# Fitting a nanobody to a nuclear transport factor 2 family protein

A single tryptophan sits on a strand at this binding site, amid a mix of hydrophobic and charged residues. The target is a nuclear transport factor 2 family protein from Alloalcanivorax, and the binder is a nanobody with three variable loops, CDR1 to CDR3.

Target sequence: MRDIRRWARLTAYCLLVALQPLLTGCETPPPEAALREAVAELESGLEGGDVGAVMDRLAADFRYRDLDRKAAGRRLVGVFLRYPKRQVSFLNVQVSLDPVTLREAEVTFNALVWGGRATLPEDADSFRVRSRWREAGGDWVLVDLEARGLSE

Starting nanobody: QLQLQESGPGLVKPSETLSLTCTVSGGSVRKILSIWGWIRQPPGKGLEWIGHIDASRSTYYNPSLENRVTISVDTSKNQFSLKLSSVTAADTAVYYCARGYLFGGSPDYFDYRGQGTLVTVSS

Predicted complex (target, then binder):
């Protein structure tokens, strides 16, 4: 079902272009647009509790403090089990591509997380996130991040 | 802005229970990624982690204290508390409540703490 929705968007995009013969073919997304889509998929996976989708966005060499990719995945499963109804929002997403390679980037944003018995936005956990991303094989993956909690 | 304020008796008799409350303002004990904890500093000594509680009410205690410690949360008052039973003079310390995160490394690491309150155990 998720693959059908992704293909439906791509199919609609290609069908619109195909109805105009002088504009033949689908445009390849620019690197920043592809990265923003990867960031949005991470956000959606975290909110939906889709461990597979989140893990697919982590580089094999992913690290956060003392957690490698596997340990981060175990921590994530635990959070999803404890808080099965959660809200996740990434705000003020800023992308800085490496201008030489266009295959590495820094993405900064504010992350808001709430749910369970925390029903009001002011009860959200709030973080400033600085993340490093790498393009590999047409996909953007998260290499590492720093997260600093925001009071209020 | 997050503020943590310790409250409770400053003097406790030996063998009784030390009871402290931390009032949280500018934040919420309901936040699902936060942990809420207690640390103490005996006179002339370093900081000692006592334990913490998360929003799911899971508790983690310093093994040296775990048979005497209870940490609890009251979401309706936006408070969490410490009870330490069977106190002795060795429990005299400045007690701090503190906030950390589930995704933090060490369980004894907190990124914010209160001003502290001295509790003296004396006859």
């Amino acid at each position: 079902m998720r693959d059908i929705r992704r293909w439906a968007r791509l199919t609609a995009y290609c069908l619109l272009v195909a109805l105009q013969p002088l504009l033949t073919g689908c445009e390849t997304p620019p690197p920043e647009a592809a990265l923003r889509e990867a960031v949005a998929e991470l956000e959606s996976g975290l909110e939906g509790g889709d461990v597979g989708a989140v893990m697919d966005r982590l580089a094999a060499d992913f690290r956060y403090r003392d957690l490698d990719r596997k340990a981060a995945g175990r921590r994530l499963v635990g959070v999803f089990l404890r808080y099965p109804k959660r809200q996740v929002s990434f705000l003020n997403v800023q992308v800085s591509l490496d201008p030489v390679t266009l295959r590495e980037a820094e993405v900064t944003f504010n992350a808001l997380v709430w749910g369970g018995r925390a029903t009001l936005p002011e009860d959200a956990d709030s973080f400033r996130v600085r993340s490093r991303w790498r393009e590999a094989g047409g996909d953007w993956v998260l290499v590492d991040l720093e997260a600093r909690g925001l009071s209020e | 802005q997050l503020q943590l304020q310790e409250s409770g008796p400053g003097l406790v008799k030996p063998s009784e229970t030390l009871s402290l409350t931390c009032t949280v303002s500018g934040g919420s004990v309901r936040k699902i990624l936060s942990i809420w904890g207690w640390i103490r500093q005996p006179p002339g000594k370093g900081l000692e982690w006592i334990g913490h509680i998360d929003a799911s009410r899971s508790t983690y205690y310093n093994p040296s204290l775990e048979n005497r410690v209870t940490i609890s949360v009251d979401t309706s008052k936006n408070q969490f508390s410490l009870k330490l039973s069977s106190v002795t003079a060795a429990d005299t310390a400045v007690y701090y409540c503190a906030r950390g995160y589930l995704f933090g490394g060490s369980p004894d690491y907190f990124d914010y703490r209160g001003q502290g309150t001295l509790v003296t155990v004396s006859s």

Nothing here is measured in the lab: structures and binding effects alike are computational predictions. Each mutant is built from, and compared with, the best design so far, called the reference. Mutations are always in the nanobody, and numbering is sequential along each chain.

## p.Lys31Arg + p.Ser56Arg + p.Tyr101Trp

One side chain grows in each loop. The starting nanobody has no reliable docked position, so its contacts are unknown. The mutant is predicted to weaken binding and cannot be placed either.

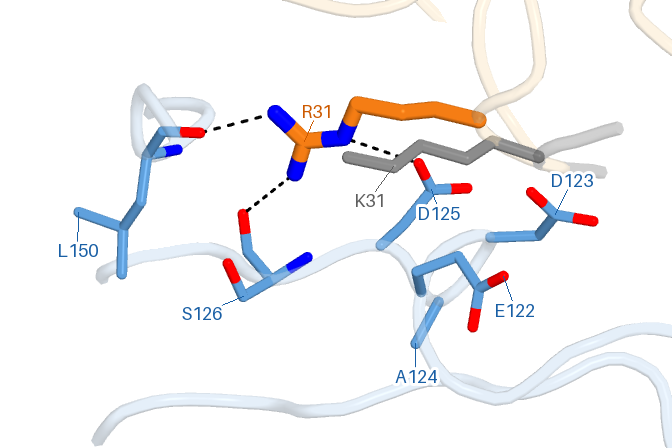
p.Lys31Arg near target Glu122, Asp123 and Asp125, with the old side chain gray, the new one orange and target residues blue. Each close-up shows one of several predicted models, with close polar atoms joined by dashes; only those that persist from model to model count as bonds in the text.

## p.Arg30Gln + p.Phe103Ile + p.Gly105Gln

CDR1 loses a positive charge, while CDR3 gives up an aromatic ring and a flexible glycine. This is expected to hurt, though no dependable structure shows why.

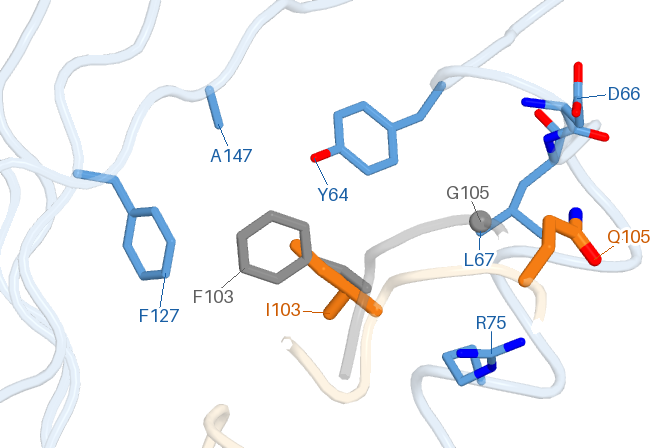
p.Phe103Ile + p.Gly105Gln with target Tyr64, Leu67, Arg75 and Phe127.

## p.Ser34Val + p.Ser58Asp + p.Phe103Glu

A hydroxyl leaves CDR1, and the other two loops each gain an acid. The combination is predicted to be harmful, and docking remains uncertain.

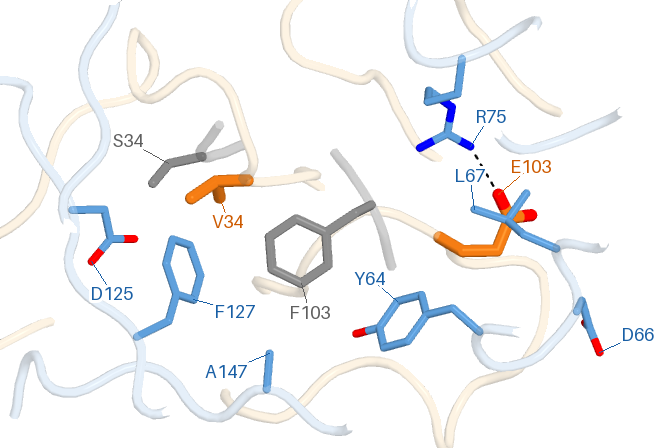
p.Ser34Val + p.Phe103Glu with target Tyr64, Arg75, Asp125 and Phe127.

## p.Ser28Ile + p.Ser58Gly + p.Gly105Pro

These mutations make CDR1 greasier, CDR2 more flexible and CDR3 stiffer. They are expected to hurt, again without contacts to interpret. The starting nanobody remains the reference.

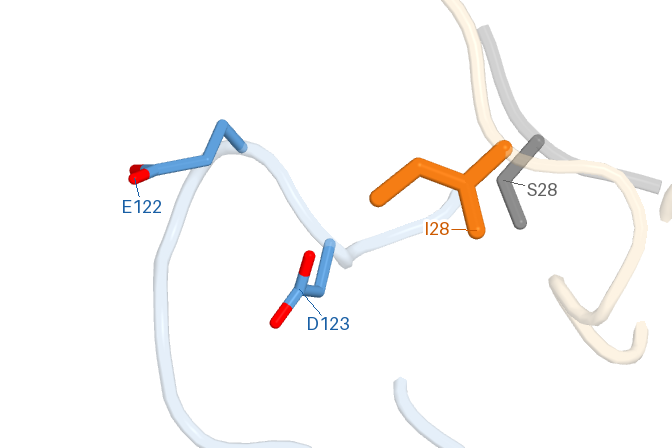
p.Ser28Ile beside target Glu122 and Asp123.

## p.Gly104Asp

An acid replaces a CDR3 glycine. This is predicted to strengthen binding, and the mutant becomes the reference. A credible complex emerges, with binder Asp104 resting against target Arg65 and forming a salt bridge to it. The charge pair probably helps locate the loop, and losing a glycine may also steady it.

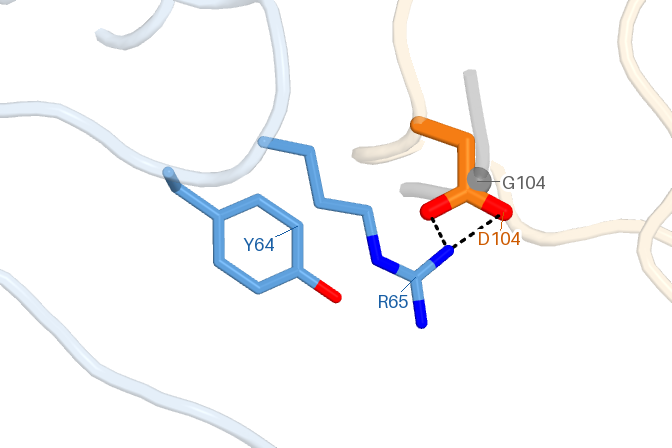
p.Gly104Asp beside target Tyr64 and Arg65.

## p.Ile32Lys + p.Tyr101Arg + p.Asp104Val

In CDR1, Ile32 nestles against target Tyr83, Val113, Trp114 and Gly115. In CDR3, Tyr101 lies on target Phe127, and Asp104 holds the salt bridge. Replacing all three is predicted to weaken binding sharply. The complex is no longer well defined, plausibly because two positive charges land on hydrophobic surfaces just as the bridge disappears.

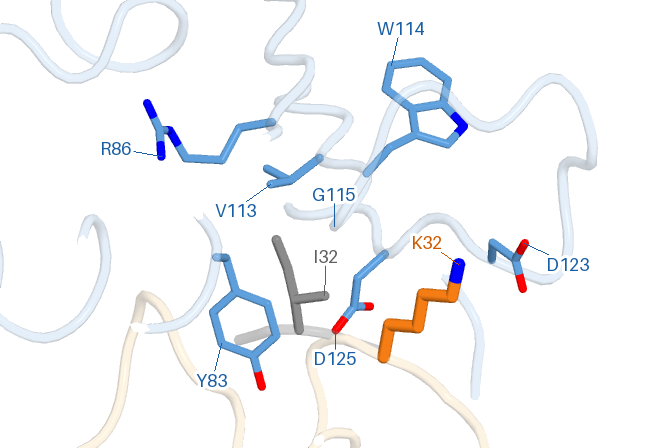
p.Ile32Lys among target Tyr83, Arg86, Val113 and Trp114.

## p.Ile32Tyr

Tyrosine replaces Ile32, which both packs by target Trp114 and hydrogen bonds through its backbone to target Asp125. The swap is predicted to be harmless but no real gain, so the reference stands. Tyr32 keeps the old contacts, reaches target Arg86 and adds a backbone bond with target Asp123. Losses at binder Ser28 and Lys31 may offset these gains.

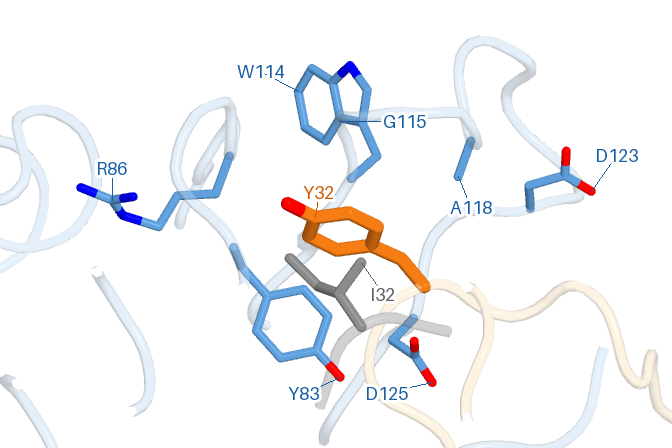
p.Ile32Tyr among target Tyr83, Arg86, Trp114 and Asp123.

## p.Leu33Tyr + p.Ser34Ile + p.Gly105Glu

Binder Leu33 fits against target Val113, Asp125 and Phe127, and its neighbor Ser34 hydrogen bonds to that aspartate. The backbone of binder Gly105 bonds to target Arg75. Enlarging all three is expected to hurt badly. No reliable docking survives, perhaps through crowding and loss of the serine hydroxyl.

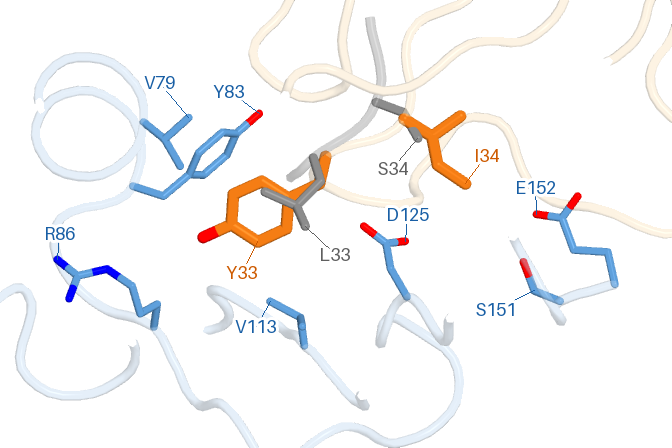
p.Leu33Tyr + p.Ser34Ile with target Tyr83, Val113 and Asp125.

## p.Asp104Leu

Leucine replaces the acid paired with target Arg65. On its own, this is predicted to be very harmful. The nanobody can no longer be placed with confidence, suggesting that this reference depends on the salt bridge.

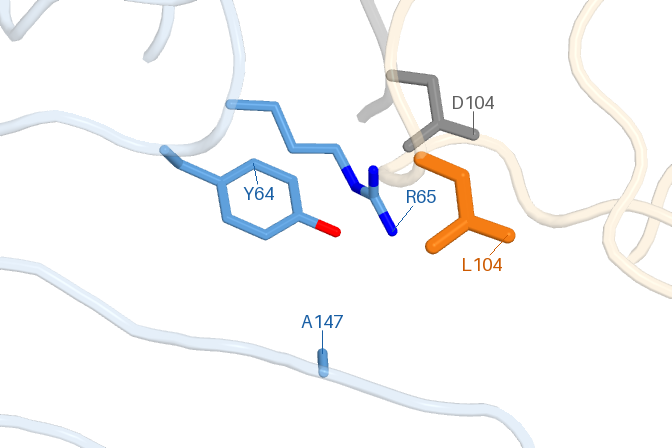
p.Asp104Leu near target Tyr64, Arg65 and Ala147.

## p.Gly26Gln + p.Ala55Asp + p.Phe103Met

Binder Gly26 grazes target Ser151, and CDR2's Ala55 sits against target Tyr83. Binder Phe103 contacts target Tyr64 and helix residues Arg75, Leu76 and Val79. The trio of mutations is predicted to weaken binding greatly, leaving no clear complex. Pressing an acid against an aromatic ring could be one cost.

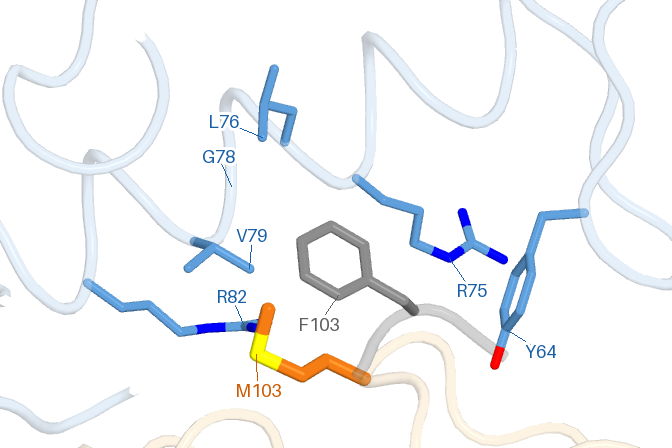
p.Phe103Met, overlaid on the reference pose, with target Tyr64, Arg75, Leu76 and Val79.

## p.Asp54Glu + p.Ser58Asp + p.Gly105Thr

In CDR2, Asp54 forms a salt bridge with target Arg82, which Ser58 only brushes. Binder Gly105 has its backbone bond to target Arg75. Changing them is expected to hurt. Docking becomes uncertain, so geometry may matter more here than extra negative charge.

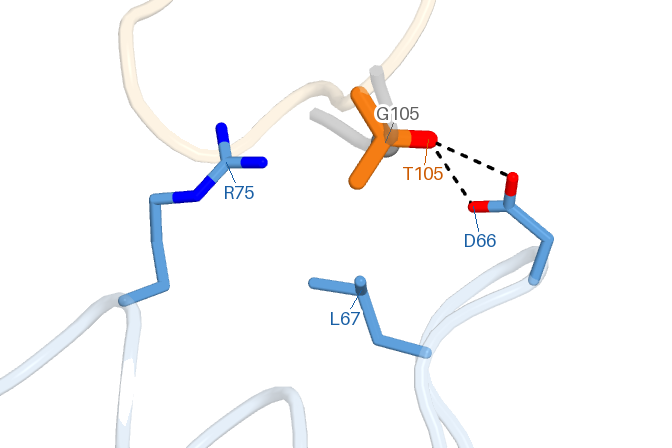
p.Gly105Thr near target Asp66, Leu67 and Arg75.

## p.Ser58Asp + p.Ser106Asp + p.Tyr109Trp

All three binder residues make glancing contacts: Ser58 with target Arg82, Ser106 with target Asp66 and Arg75, and Tyr109 with target Arg65. The mutant is predicted to be harmful and lacks a trustworthy pose. Such light contacts do not explain the loss.

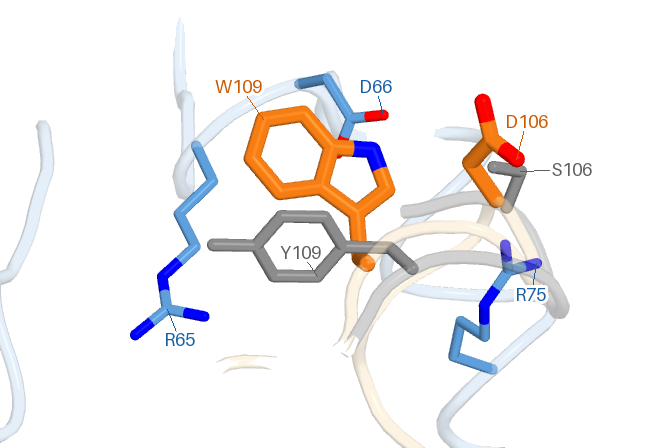
p.Ser106Asp + p.Tyr109Trp, overlaid on the reference pose, with target Arg65, Asp66 and Arg75.

## p.Ile32Tyr + p.Asp104Leu + p.Gly105Ala

Two earlier mutations return, joined by an alanine. In the reference, Ile32 lies by target Trp114, Asp104 pairs with target Arg65, and Gly105 bonds to target Arg75. Together the mutations are predicted to strengthen binding greatly, and all three enter the reference.

Binder Tyr32 extends its packing to target Arg86 and Ala118. Leu104 still leans on target Arg65 and makes a backbone bond to Arg75, while binder Ala105 meets target Leu67. Hydrophobic packing may now stand in for the salt bridge. Because alanine is never tested alone, the credit belongs to the combination.

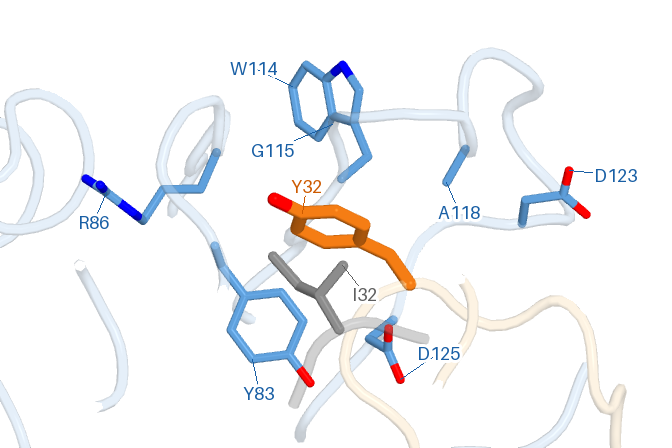
p.Ile32Tyr with target Tyr83, Arg86, Trp114 and Ala118.

## p.Lys31Arg + p.Leu33Asn + p.Asp54Val

Binder Lys31 pairs with target Glu152 and bonds to the target backbone at Glu122 and Ala124. Binder Leu33 sits among target Tyr83, Val113 and Phe127, and Asp54 bridges to target Arg82. These mutations are expected to hurt severely, and no convincing complex remains. A polar amide in a greasy patch and a broken CDR2 salt bridge are plausible causes.

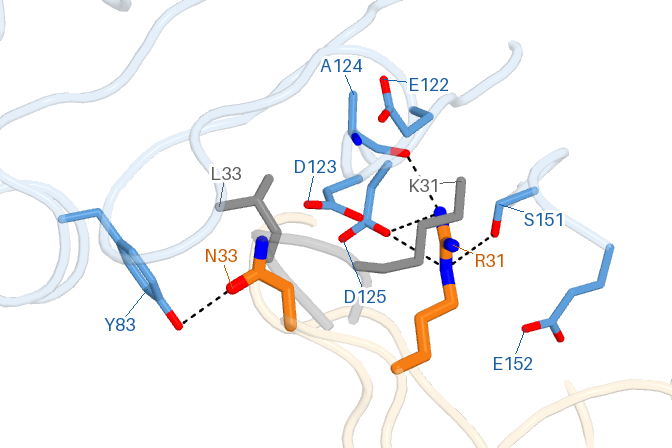
p.Lys31Arg + p.Leu33Asn with target Tyr83, Asp123, Asp125 and Glu152.

## p.Lys31Ala + p.Arg57Gly + p.Phe103Ile

Three binder side chains shrink. Lys31 has the polar contacts just described, Arg57 in CDR2 has no consistent partner, and Phe103 now rests on target Tyr64 and Phe127. The mutant is predicted to be helpful and becomes the reference.

Ile103 settles against target Val79 and Tyr83, while Ala31 hardly reaches the target. Binder Leu2 gains a backbone bond with target Ser151, and Ser28 regains a hydrogen bond to target Asp123, though some CDR1 packing is lost. Smaller side chains may let the nanobody reseat itself. No single mutation is isolated, and p.Phe103Ile also appears in an earlier losing mutant.

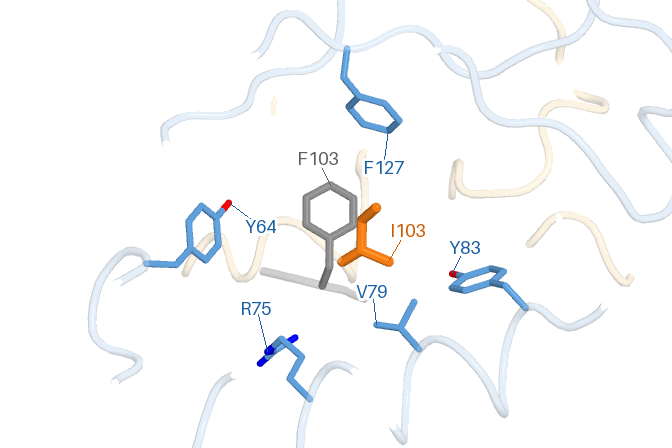
p.Phe103Ile among target Tyr64, Val79, Tyr83 and Phe127.

## p.Tyr32Lys + p.Arg99Phe + p.Tyr101Lys

Binder Tyr32 lies against target Tyr83, Arg86 and Trp114. In CDR3, Arg99 skims target Gly149 to Ser151, and Tyr101 covers target Asp125, Phe127 and Gly149. The replacements are predicted to be very harmful, with no dependable pose. Positive charges at binder positions 32 and 101 again look like a poor match, though neither is tested alone.

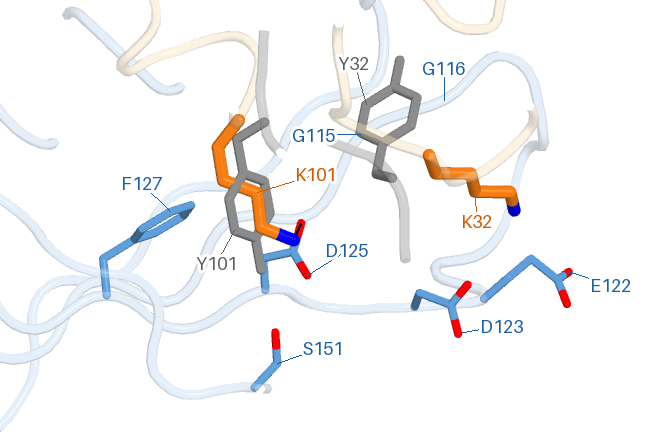
p.Tyr32Lys + p.Tyr101Lys with target Gly115, Asp125 and Phe127.

## What this target wants

The best design carries p.Lys31Ala + p.Ile32Tyr + p.Arg57Gly + p.Phe103Ile + p.Gly104Leu + p.Gly105Ala. It is predicted to bind far better than the start, with moderate confidence in the modelled interface.

Final nanobody: QLQLQESGPGLVKPSETLSLTCTVSGGSVRAYLSIWGWIRQPPGKGLEWIGHIDASGSTYYNPSLENRVTISVDTSKNQFSLKLSSVTAADTAVYYCARGYLILASPDYFDYRGQGTLVTVSS

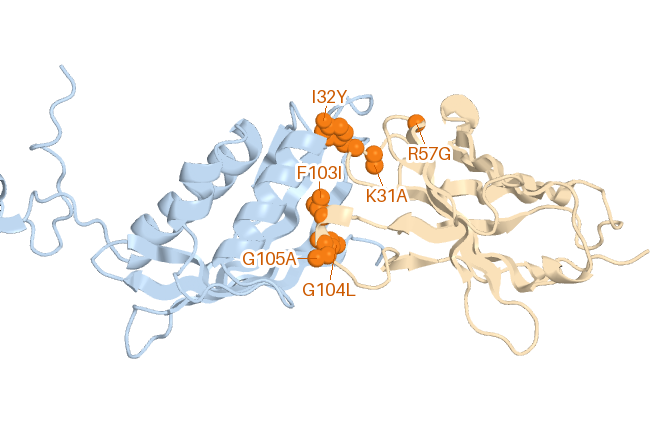
The final complex, with the target pale blue, the binder pale orange and side chains that differ from the start as orange spheres.

The predictions favor an interface carried by CDR1 and CDR3. In CDR1, that means tyrosine or isoleucine at 32 beside target Trp114, leucine at 33, and a serine at 34 that bonds to target Asp125. In CDR3, they favor tyrosine at 101 on target Phe127 and a hydrophobic residue at 103. Position 104 takes either aspartate, paired with target Arg65, or leucine accompanied by Tyr32 and Ala105. In the final model, that leucine packs against target Phe127, Ala147 and Arg148.

The favored design also keeps two salt bridges, from binder Arg30 to target Asp123 and from binder Asp54 to target Arg82. Mostly on the evidence of combined mutations, the predictions argue against positive charge at 32 and 101, polar or bulkier replacements at 33, anything larger than alanine at 105, and removing Asp104 without compensating changes.